# A helical minibinder against elongation factor P

The starting design is a 64-residue minibinder modelled against bacterial elongation factor P, a translation factor. Its first and third helices lie across a patch of the target's strands and their adjoining loops. All structures and binding effects described here are inferred by computation, not observed in experiments.

Target sequence: MLTISDLKIGTKIIFNDEPHQVIFAQHSKQGRAGAVLRSKLKNLLNGATVDHTFAGAEKIEEAELQLKKAQYLYKAEEPPVYFFMDPTDFEQFSLTQKQVAENGKFLKEGEEVDILYYDGEAINIQLPIKIKMKITYTEPGFKGNSASTVQKPATLETGAQVNVPLFIKENDEVIVDTRDGSYVERA

Starting design: SEEAGLRLIATLTPIFMKRMEIEEYDEAVEAIREIYKELGFSEKVIERALRQFKIAWKLKKRQQ

The two are predicted to dock like this:
């Protein structure tokens, strides 16, 4: 059992009988009424976000999740779902576009990815915070007195877009933050 | 369609991988290719499906 002092961004809890992840947490005191936690929770089964304020004495159940490796195979388009293969029995399973959400931008075909399991069912993926990505297209940067903070669009090997500094070229490898899709550095 | 081809290899892969020996990979690839050609899938779809099958074969090799 957790209390509001245990809740941080990334903590996985049971809320309304379903596994959720804390994506925003702000501790505060409401005068003499005691501490509360204002939060945003992401439902890990369906991807929906909900706002909730926890009372200071509230007991909170931690979600028991397992991480297991799977191979990402492909994305179907109608309906939009992602397919993975369990490496132990070669059976395939899917996650919806809504479950995967923005993380799908970083899934490389044929590569291993961490899968979150709840009650023996695959419910979502989990990416490392920083991932190496190859640039497959970007316009040539021009030389000048431009600051390194000036950015241009580039296409990742997955087809997703990222903004990168002007000195980044086609076929360069970059580190991207998977939480917001931002460029971090040259790999 | 491309999606139909990928769904088909998803069905075939565990059947082949549970029954075949590692050394039978080339024979399995040819059998799958023939199935796809008979069903009218394009070479692009066949190659993508066989790429997925190769992933499963590499995993099977790794577990031995």
């Amino acid at each position: 059992m957790l209390t509001i002092s245990d809740l941080k961004i990334g903590t996985k809890i049971i809320f309304n009988d379903e596994p959720h992840q804390v994506i925003f947490a702000q501790h505060s005191k409401q005068g003499r009424a005691g501490a509360v936690l204002r939060s945003k929770l992401k439902n890990l089964l369906n991807g929906a976000t909900v706002d909730h304020t926890f009372a200071g004495a509230e007991k909170i159940e931690e979600a028991e999740l397992q991480l297991k490796k799977a191979q990402y195979l492909y994305k179907a388009e109608e309906p939009p779902v992602y397919f993975f293969m369990d490496p132990t029995d070669f059976e395939q399973f899917s996650l919806t576009q809504k479950q995967v959400a923005e993380n799908g931008k970083f899934l490389k075909e044929g590569e291993e990815v961490d899968i979150l399991y709840y009650d023996g069912e695959a419910i979502n993926i989990q990416l490392p915070i920083k991932i190496k990505m190859k640039i497959t297209y970007t316009e040539p940067g021009f030389k000048g007195n431009s600051a390194s903070t000036v950015q241009k669009p580039a296409t990742l090997e997955t087809g997703a877009q990222v903004n990168v500094p002007l000195f980044i070229k086609e076929n360069d490898e970059v580190i991207v933050d998977t939480r917001d899709g931002s460029y971090v550095e040259r790999a | 369609s491309e999606e139909a081809g990928l769904r088909l290899i998803a069905t075939l892969t565990p059947i082949f991988m549970k029954r075949m020996e590692i050394e039978e990979y080339d024979e399995a690839v040819e059998a799958i290719r023939e199935i796809y050609k008979e069903l009218g899938f394009s070479e692009k779809v066949i190659e993508r499906a066989l790429r997925q099958f190769k992933i499963a074969w590499k995993l099977k090799k790794r577990q031995q």

On binder helix 1, L6 rests against target Y74, A10 against Q92, P14 against F90 and E91, and M17 against F90, while K18 forms a salt bridge with E91. On helix 3, Q52 and Q63 hydrogen-bond to the target backbone at L73 and P87. Between them, binder I55, A56, L59 and K60 cover target Q71, M85, P87, F90 and G110. Binder R48 and R62 pair with target E109 and E112. Throughout, residues numbered above 64 belong to the target, and the rest to the binder.

## The F90 loop and the L73 strand

According to the structural model, the first candidate, P14N with Q52V, increases binding to the target. N14 trades proline's packing for hydrogen bonds to target E91 and the D89 backbone. V52 gives up glutamine's backbone hydrogen bond but sets a nonpolar side chain against both L73 and Y74. Elsewhere, binder R51 gains a salt bridge to E109 and R62 loses its own. This comparison cannot separate the two substitutions, and both enter the working design, the best design so far.

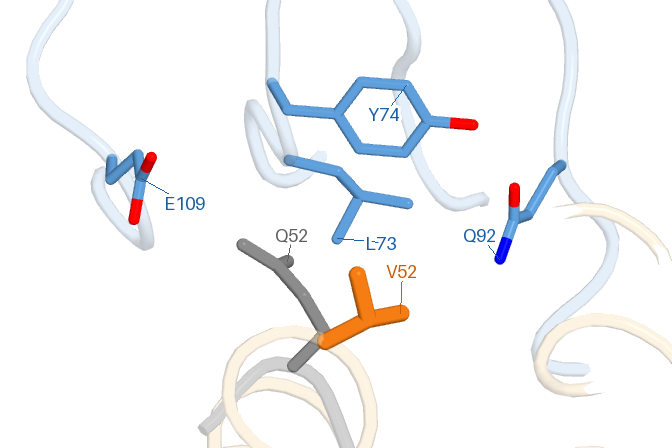
Q52V beside target L73, Y74, Q92 and E109, with the old side chain in gray, the new one in orange and target residues in blue. In every panel, a dashed line is a polar contact in that particular model; the description keeps to bonds found in a majority of the models.

## Helix 3 beside E109 and G110

Relative to the working design, R51K is predicted to bind worse and is set aside. Lysine keeps the salt bridge to target E109, so the contacts do not explain the loss. A positive charge alone is apparently not enough here.

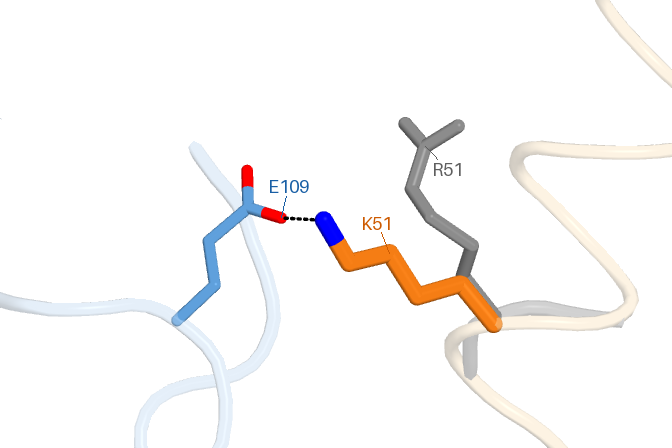
R51K beside target E109.

Between the working design and the R51Y candidate, neither is predicted to be the better binder. Tyrosine replaces the salt bridge with hydrogen bonds to the L73 and G110 backbones and lies against L73 and E109, while binder V52 loses touch with L73. The exchange appears to balance out, and R51 stays.

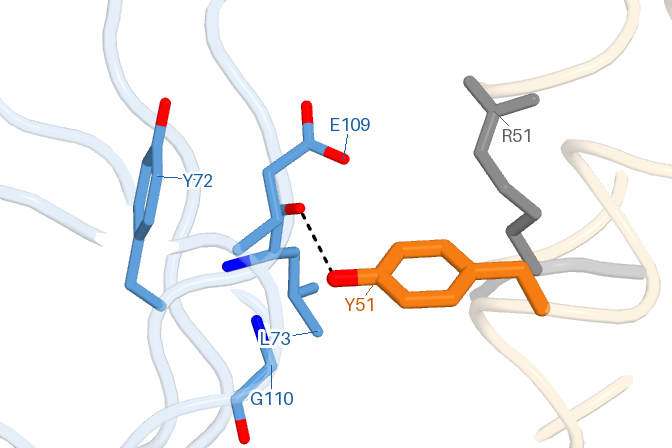
R51Y with target Y72, L73, E109 and G110.

Swap in L6V and I55L together, and the design is expected to end up a weaker binder. On helix 1, V6 touches target F83 as well as Y74. On helix 3, L55 keeps G110 but leaves L73 for Q71 and M85, and binder L59 loses F90. Either substitution could be responsible, and neither is kept.

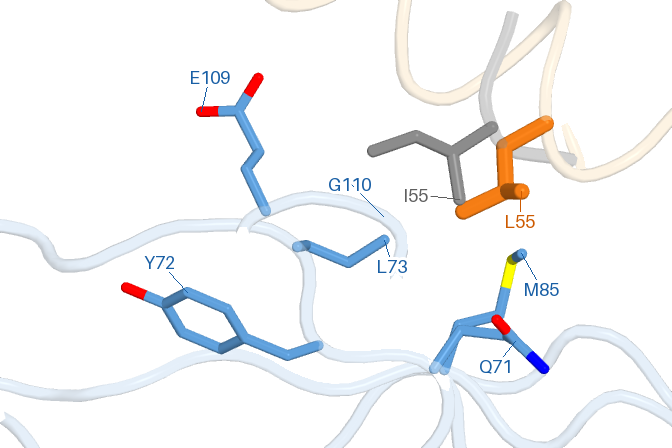
I55L among target Q71, Y72, L73, M85, E109 and G110.

## Along helix 3, between P87 and Y74

In the model, Q63K sharply decreases binding. Q63, near the binder's C-terminus, hydrogen-bonds to the backbone of target P87, whereas the lysine candidate cannot be placed reliably on the target. The neutral amide may provide an anchor that a longer, charged side chain cannot, and Q63 is retained.

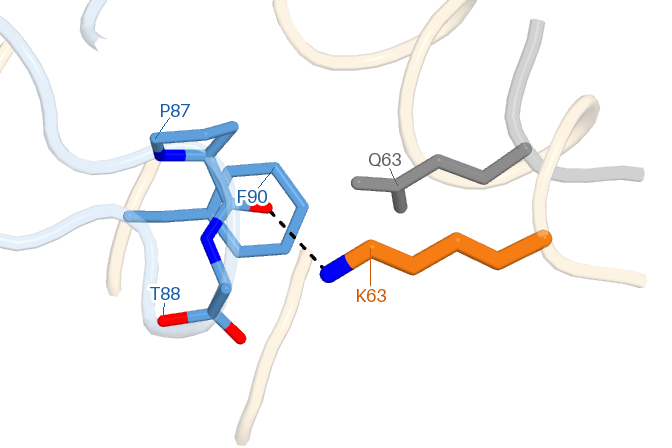
Q63K near target P87, T88 and F90.

Compared with the working design, R48Y is expected to bind less well. Both arginine and tyrosine lie against target Y74, so the contacts offer no clear cause. A rigid ring may be harder to accommodate at this end of helix 3 than a flexible chain. R48 stays.

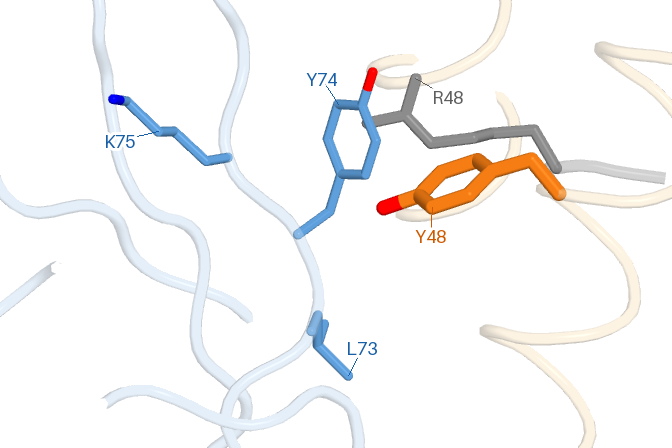
R48Y beside target L73, Y74 and K75.

Of the working design and the L59D candidate, the better predicted binder is the working design, by a wide margin. L59 sits against target Q71, P87 and F90, and with aspartate no dependable binding arrangement emerges. Burying a carboxylate beside proline and phenylalanine rings is likely to be costly, and the substitution is dropped.

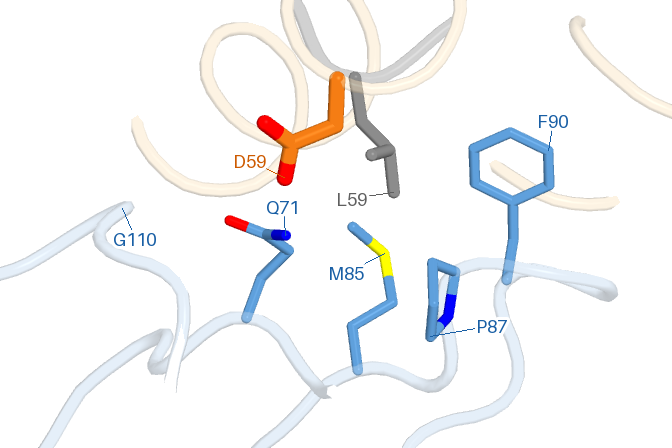
The L59D candidate laid onto the earlier design's pose, with target Q71, M85, P87, F90 and G110.

Put L59V at the same position, and the result is a stronger predicted binder. Valine retains leucine's contacts with Q71, P87 and F90 and adds target M85. It remains nonpolar, and its shorter reach may let the helix settle more snugly on this patch. V59 joins the working design.

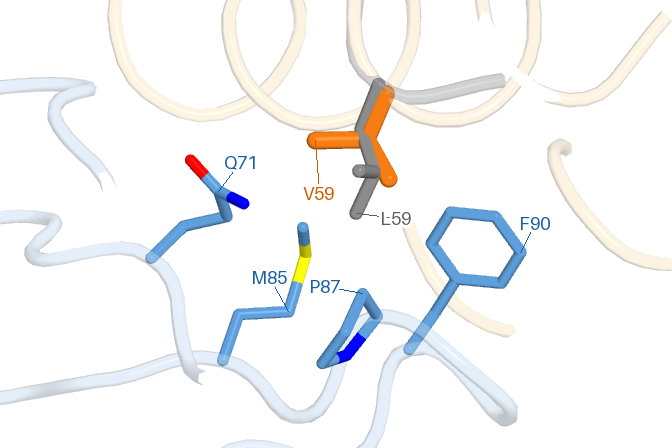
L59V with target Q71, M85, P87 and F90.

According to the model, R48Q leaves binding essentially unaffected. In the current working design R48 hydrogen-bonds to the backbone of target K75, while glutamine finds no lasting partner. That bond therefore seems to contribute little. The working design keeps R48.

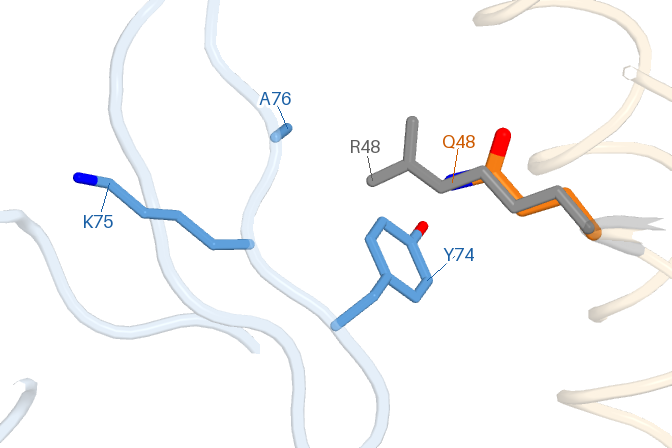
R48Q near target Y74, K75 and A76.

Relative to the working design, V52S is predicted to bind far worse. Valine lies against target L73 and Y74, but the serine candidate has no convincing placement on the target. A small hydroxyl side chain presumably supplies too little nonpolar surface to cover these two residues, so V52 stays.

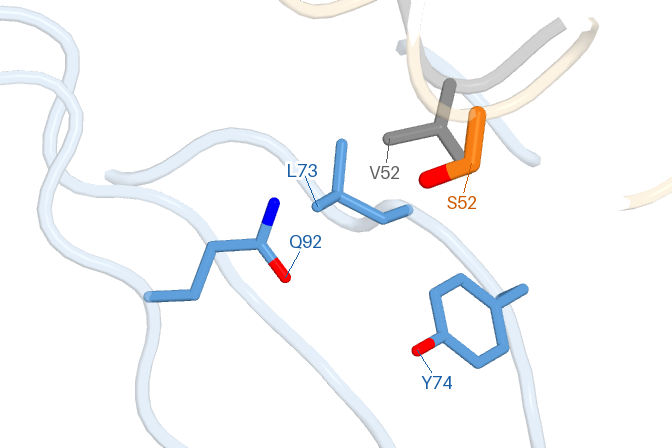
V52S with target L73, Y74 and Q92.

## Around Q92, F90 and Y74

Of the working design and the A10S candidate, the working design is expected to bind better, and it stands. The methyl group of A10 on helix 1 fits against target Q92, which serine only grazes. The hydroxyl appears to add polarity without gaining a useful partner.

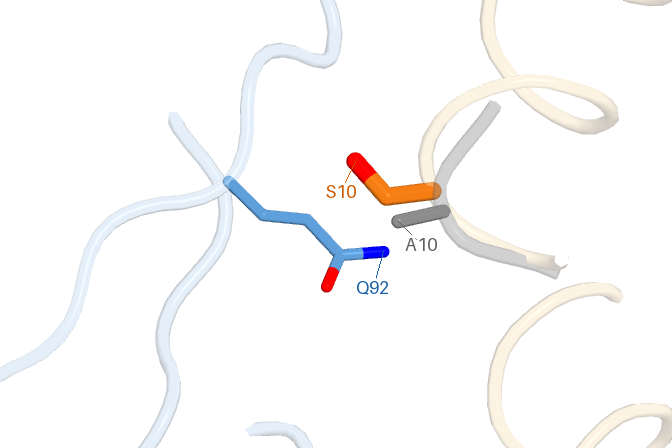
A10S beside target Q92.

Swap in K60V, and predicted binding ends up much weaker. Valine still touches target F90 from helix 3, but the contacts of helix 1 rearrange: A10 moves from Q92 to E91, T13 meets F90, and N14 loses its hydrogen bond to E91. Lysine's long hydrocarbon stem may meet F90 in a way that keeps both helices seated. K60 is retained.

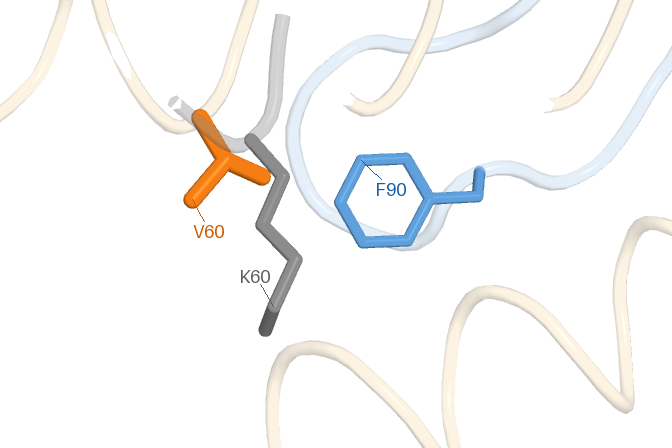
K60V beside target F90.

The model indicates that M17F with R48M leaves binding about the same. F17 lies against target F90 as methionine does, and M48 exchanges the K75 backbone bond for contact with Y74. Binder L6 and V52 both lose Y74, while L6 picks up F83 and Q92 and binder E2 hydrogen-bonds to Y74. The two substitutions may each be neutral or may cancel, and neither is carried forward.

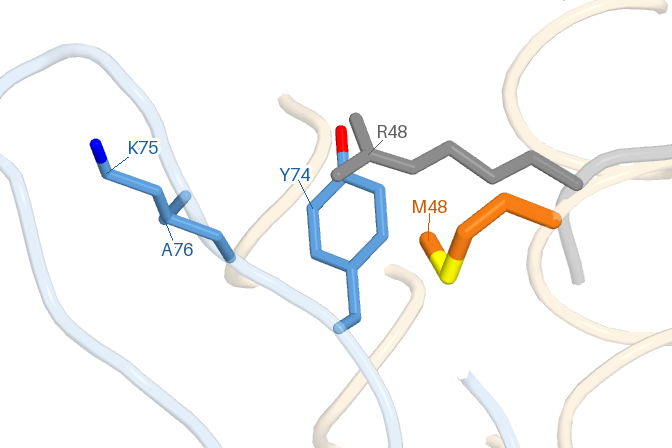
R48M with target Y74, K75 and A76.

Against the working design, L6V alone is computed to bind worse and is not adopted. Valine again touches both Y74 and F83, where leucine touches only Y74, and binder R48 loses its K75 bond. Leucine's longer reach or greater preference for helices may outweigh the added contact. L6V could thus account for the earlier loss alongside I55L, whose own effect remains unknown.

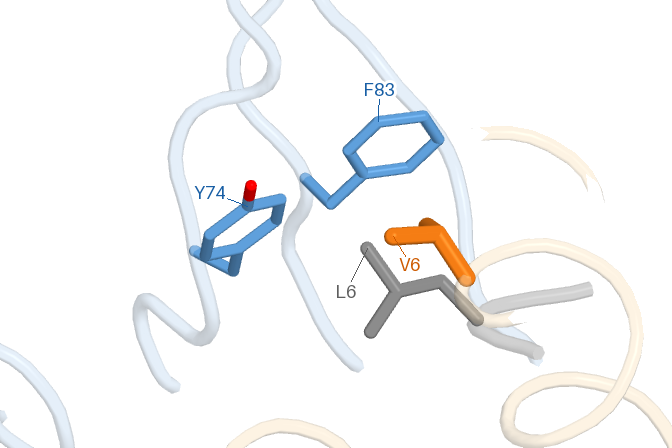
L6V beside target Y74 and F83.

Between the working design and the A10T candidate, the prediction favors the working design. Threonine stays against target Q92 and adds hydrogen bonds to Q92 and Y74, while the R48 bond to K75 disappears. Together with the serine result, this suggests that a hydroxyl here does not repay the cost of shedding water, or that alanine supports the helix better. A10 stays.

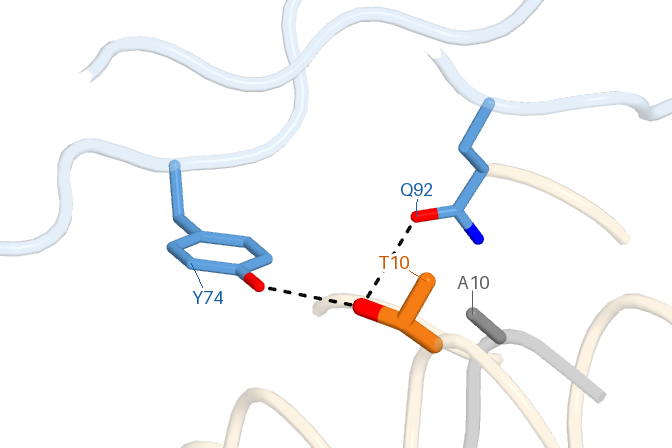
A10T beside target Y74 and Q92.

## The middle of helix 3

Introduce I55W, and the design becomes a far weaker binder in the model. Tryptophan keeps target G110 but reaches E111 instead of L73, and the whole binder shifts. Helix 1 finds new contacts with A76, Y74 and M85, while V52 loses L73 and N14 loses its bond to D89. The indole ring is probably too bulky for this site, and I55 is kept.

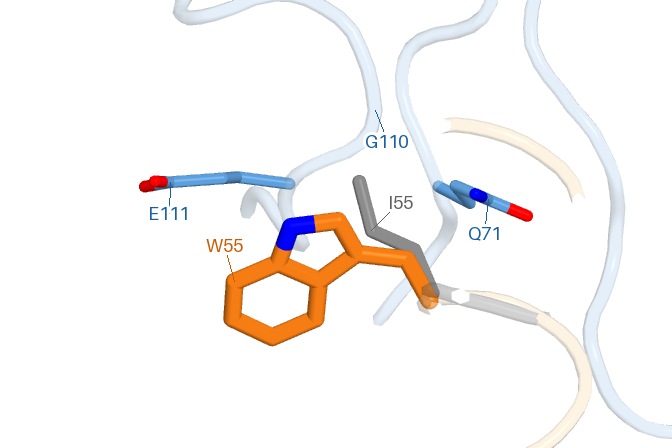
I55W with target Q71, G110 and E111, the old binder laid onto the new pose.

## Helix 1 over F90

According to the structural model, N14P increases binding. Restoring the starting proline removes the hydrogen bonds to target D89 and E91 and brings back packing against F90 and E91. A compact nonpolar ring may suit this spot better than polar bonds that compete with water. The result also suggests that Q52V drives the gain in the first candidate. P14 enters the working design.

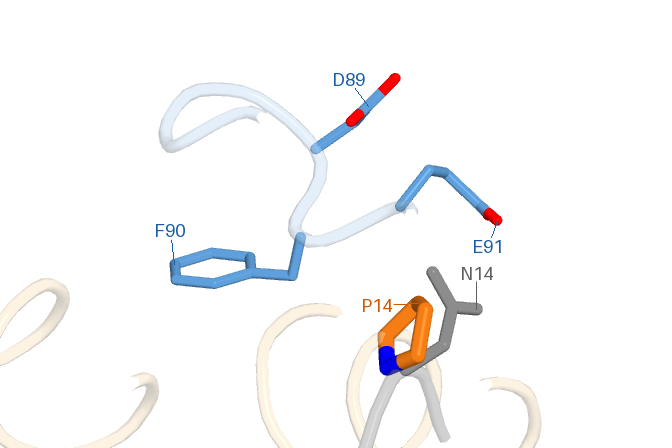
N14P with target D89, F90 and E91.

Relative to this working design, M17W is predicted to bind worse. Tryptophan rests on target F90 just as methionine does, while on helix 3 I55 loses contact with E109 and R48 gains a salt bridge to it. The larger ring may disturb how the helices sit, though the contacts do not settle the cause. M17 stays.

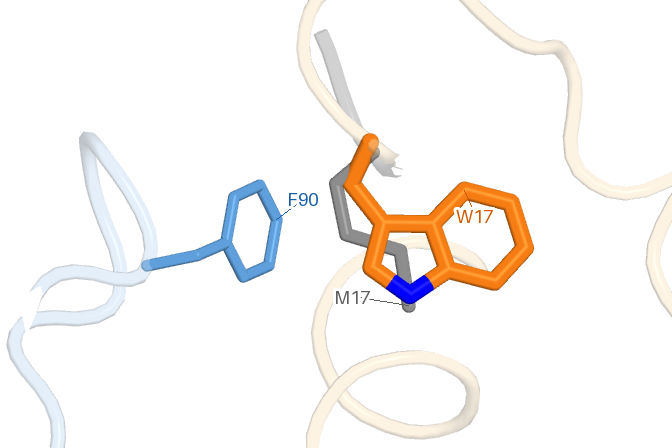
M17W beside target F90.

## The whole interface

The best design overall differs from the start by Q52V and L59V. It is predicted to bind far better than the starting design, and its interface is modelled with confidence.

Final design: SEEAGLRLIATLTPIFMKRMEIEEYDEAVEAIREIYKELGFSEKVIERALRVFKIAWKVKKRQQ

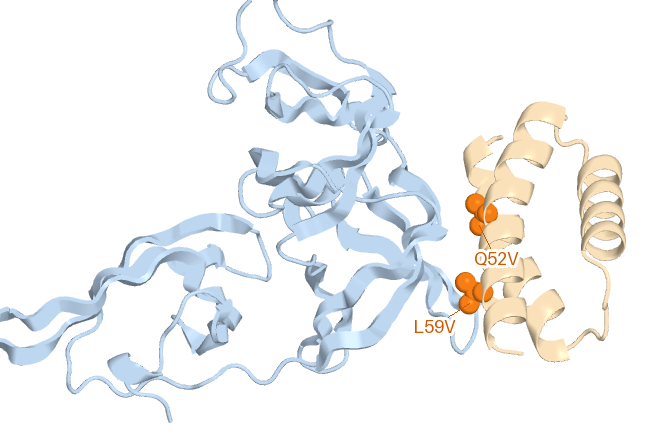
The final complex, with the target in pale blue, the binder in pale orange and the side chains that differ from the start as orange spheres.

The predictions favor compact nonpolar side chains along helix 3: V52 on target L73 and Y74, I55 against L73, E109 and G110, and V59 among Q71, M85, P87 and F90. Around these, they favor K60 against F90 and Q63 bonded to the P87 backbone. Position 51, beside target E109, accepts arginine or tyrosine more readily than lysine. Position 48 does about as well with glutamine as with arginine, but less well with tyrosine. On helix 1, the preferred set is L6 on Y74, a small A10 on Q92, and P14 and M17 around F90.

The largest predicted losses come from a polar residue as small as serine at 52, a negative charge at 59, a bulky ring at 55, valine at 60 and lysine at 63. Hydroxyl side chains at 10, valine at 6 and tryptophan at 17 are also disfavored. On this surface, close nonpolar fit generally does more for modelled binding than additional hydrogen bonds.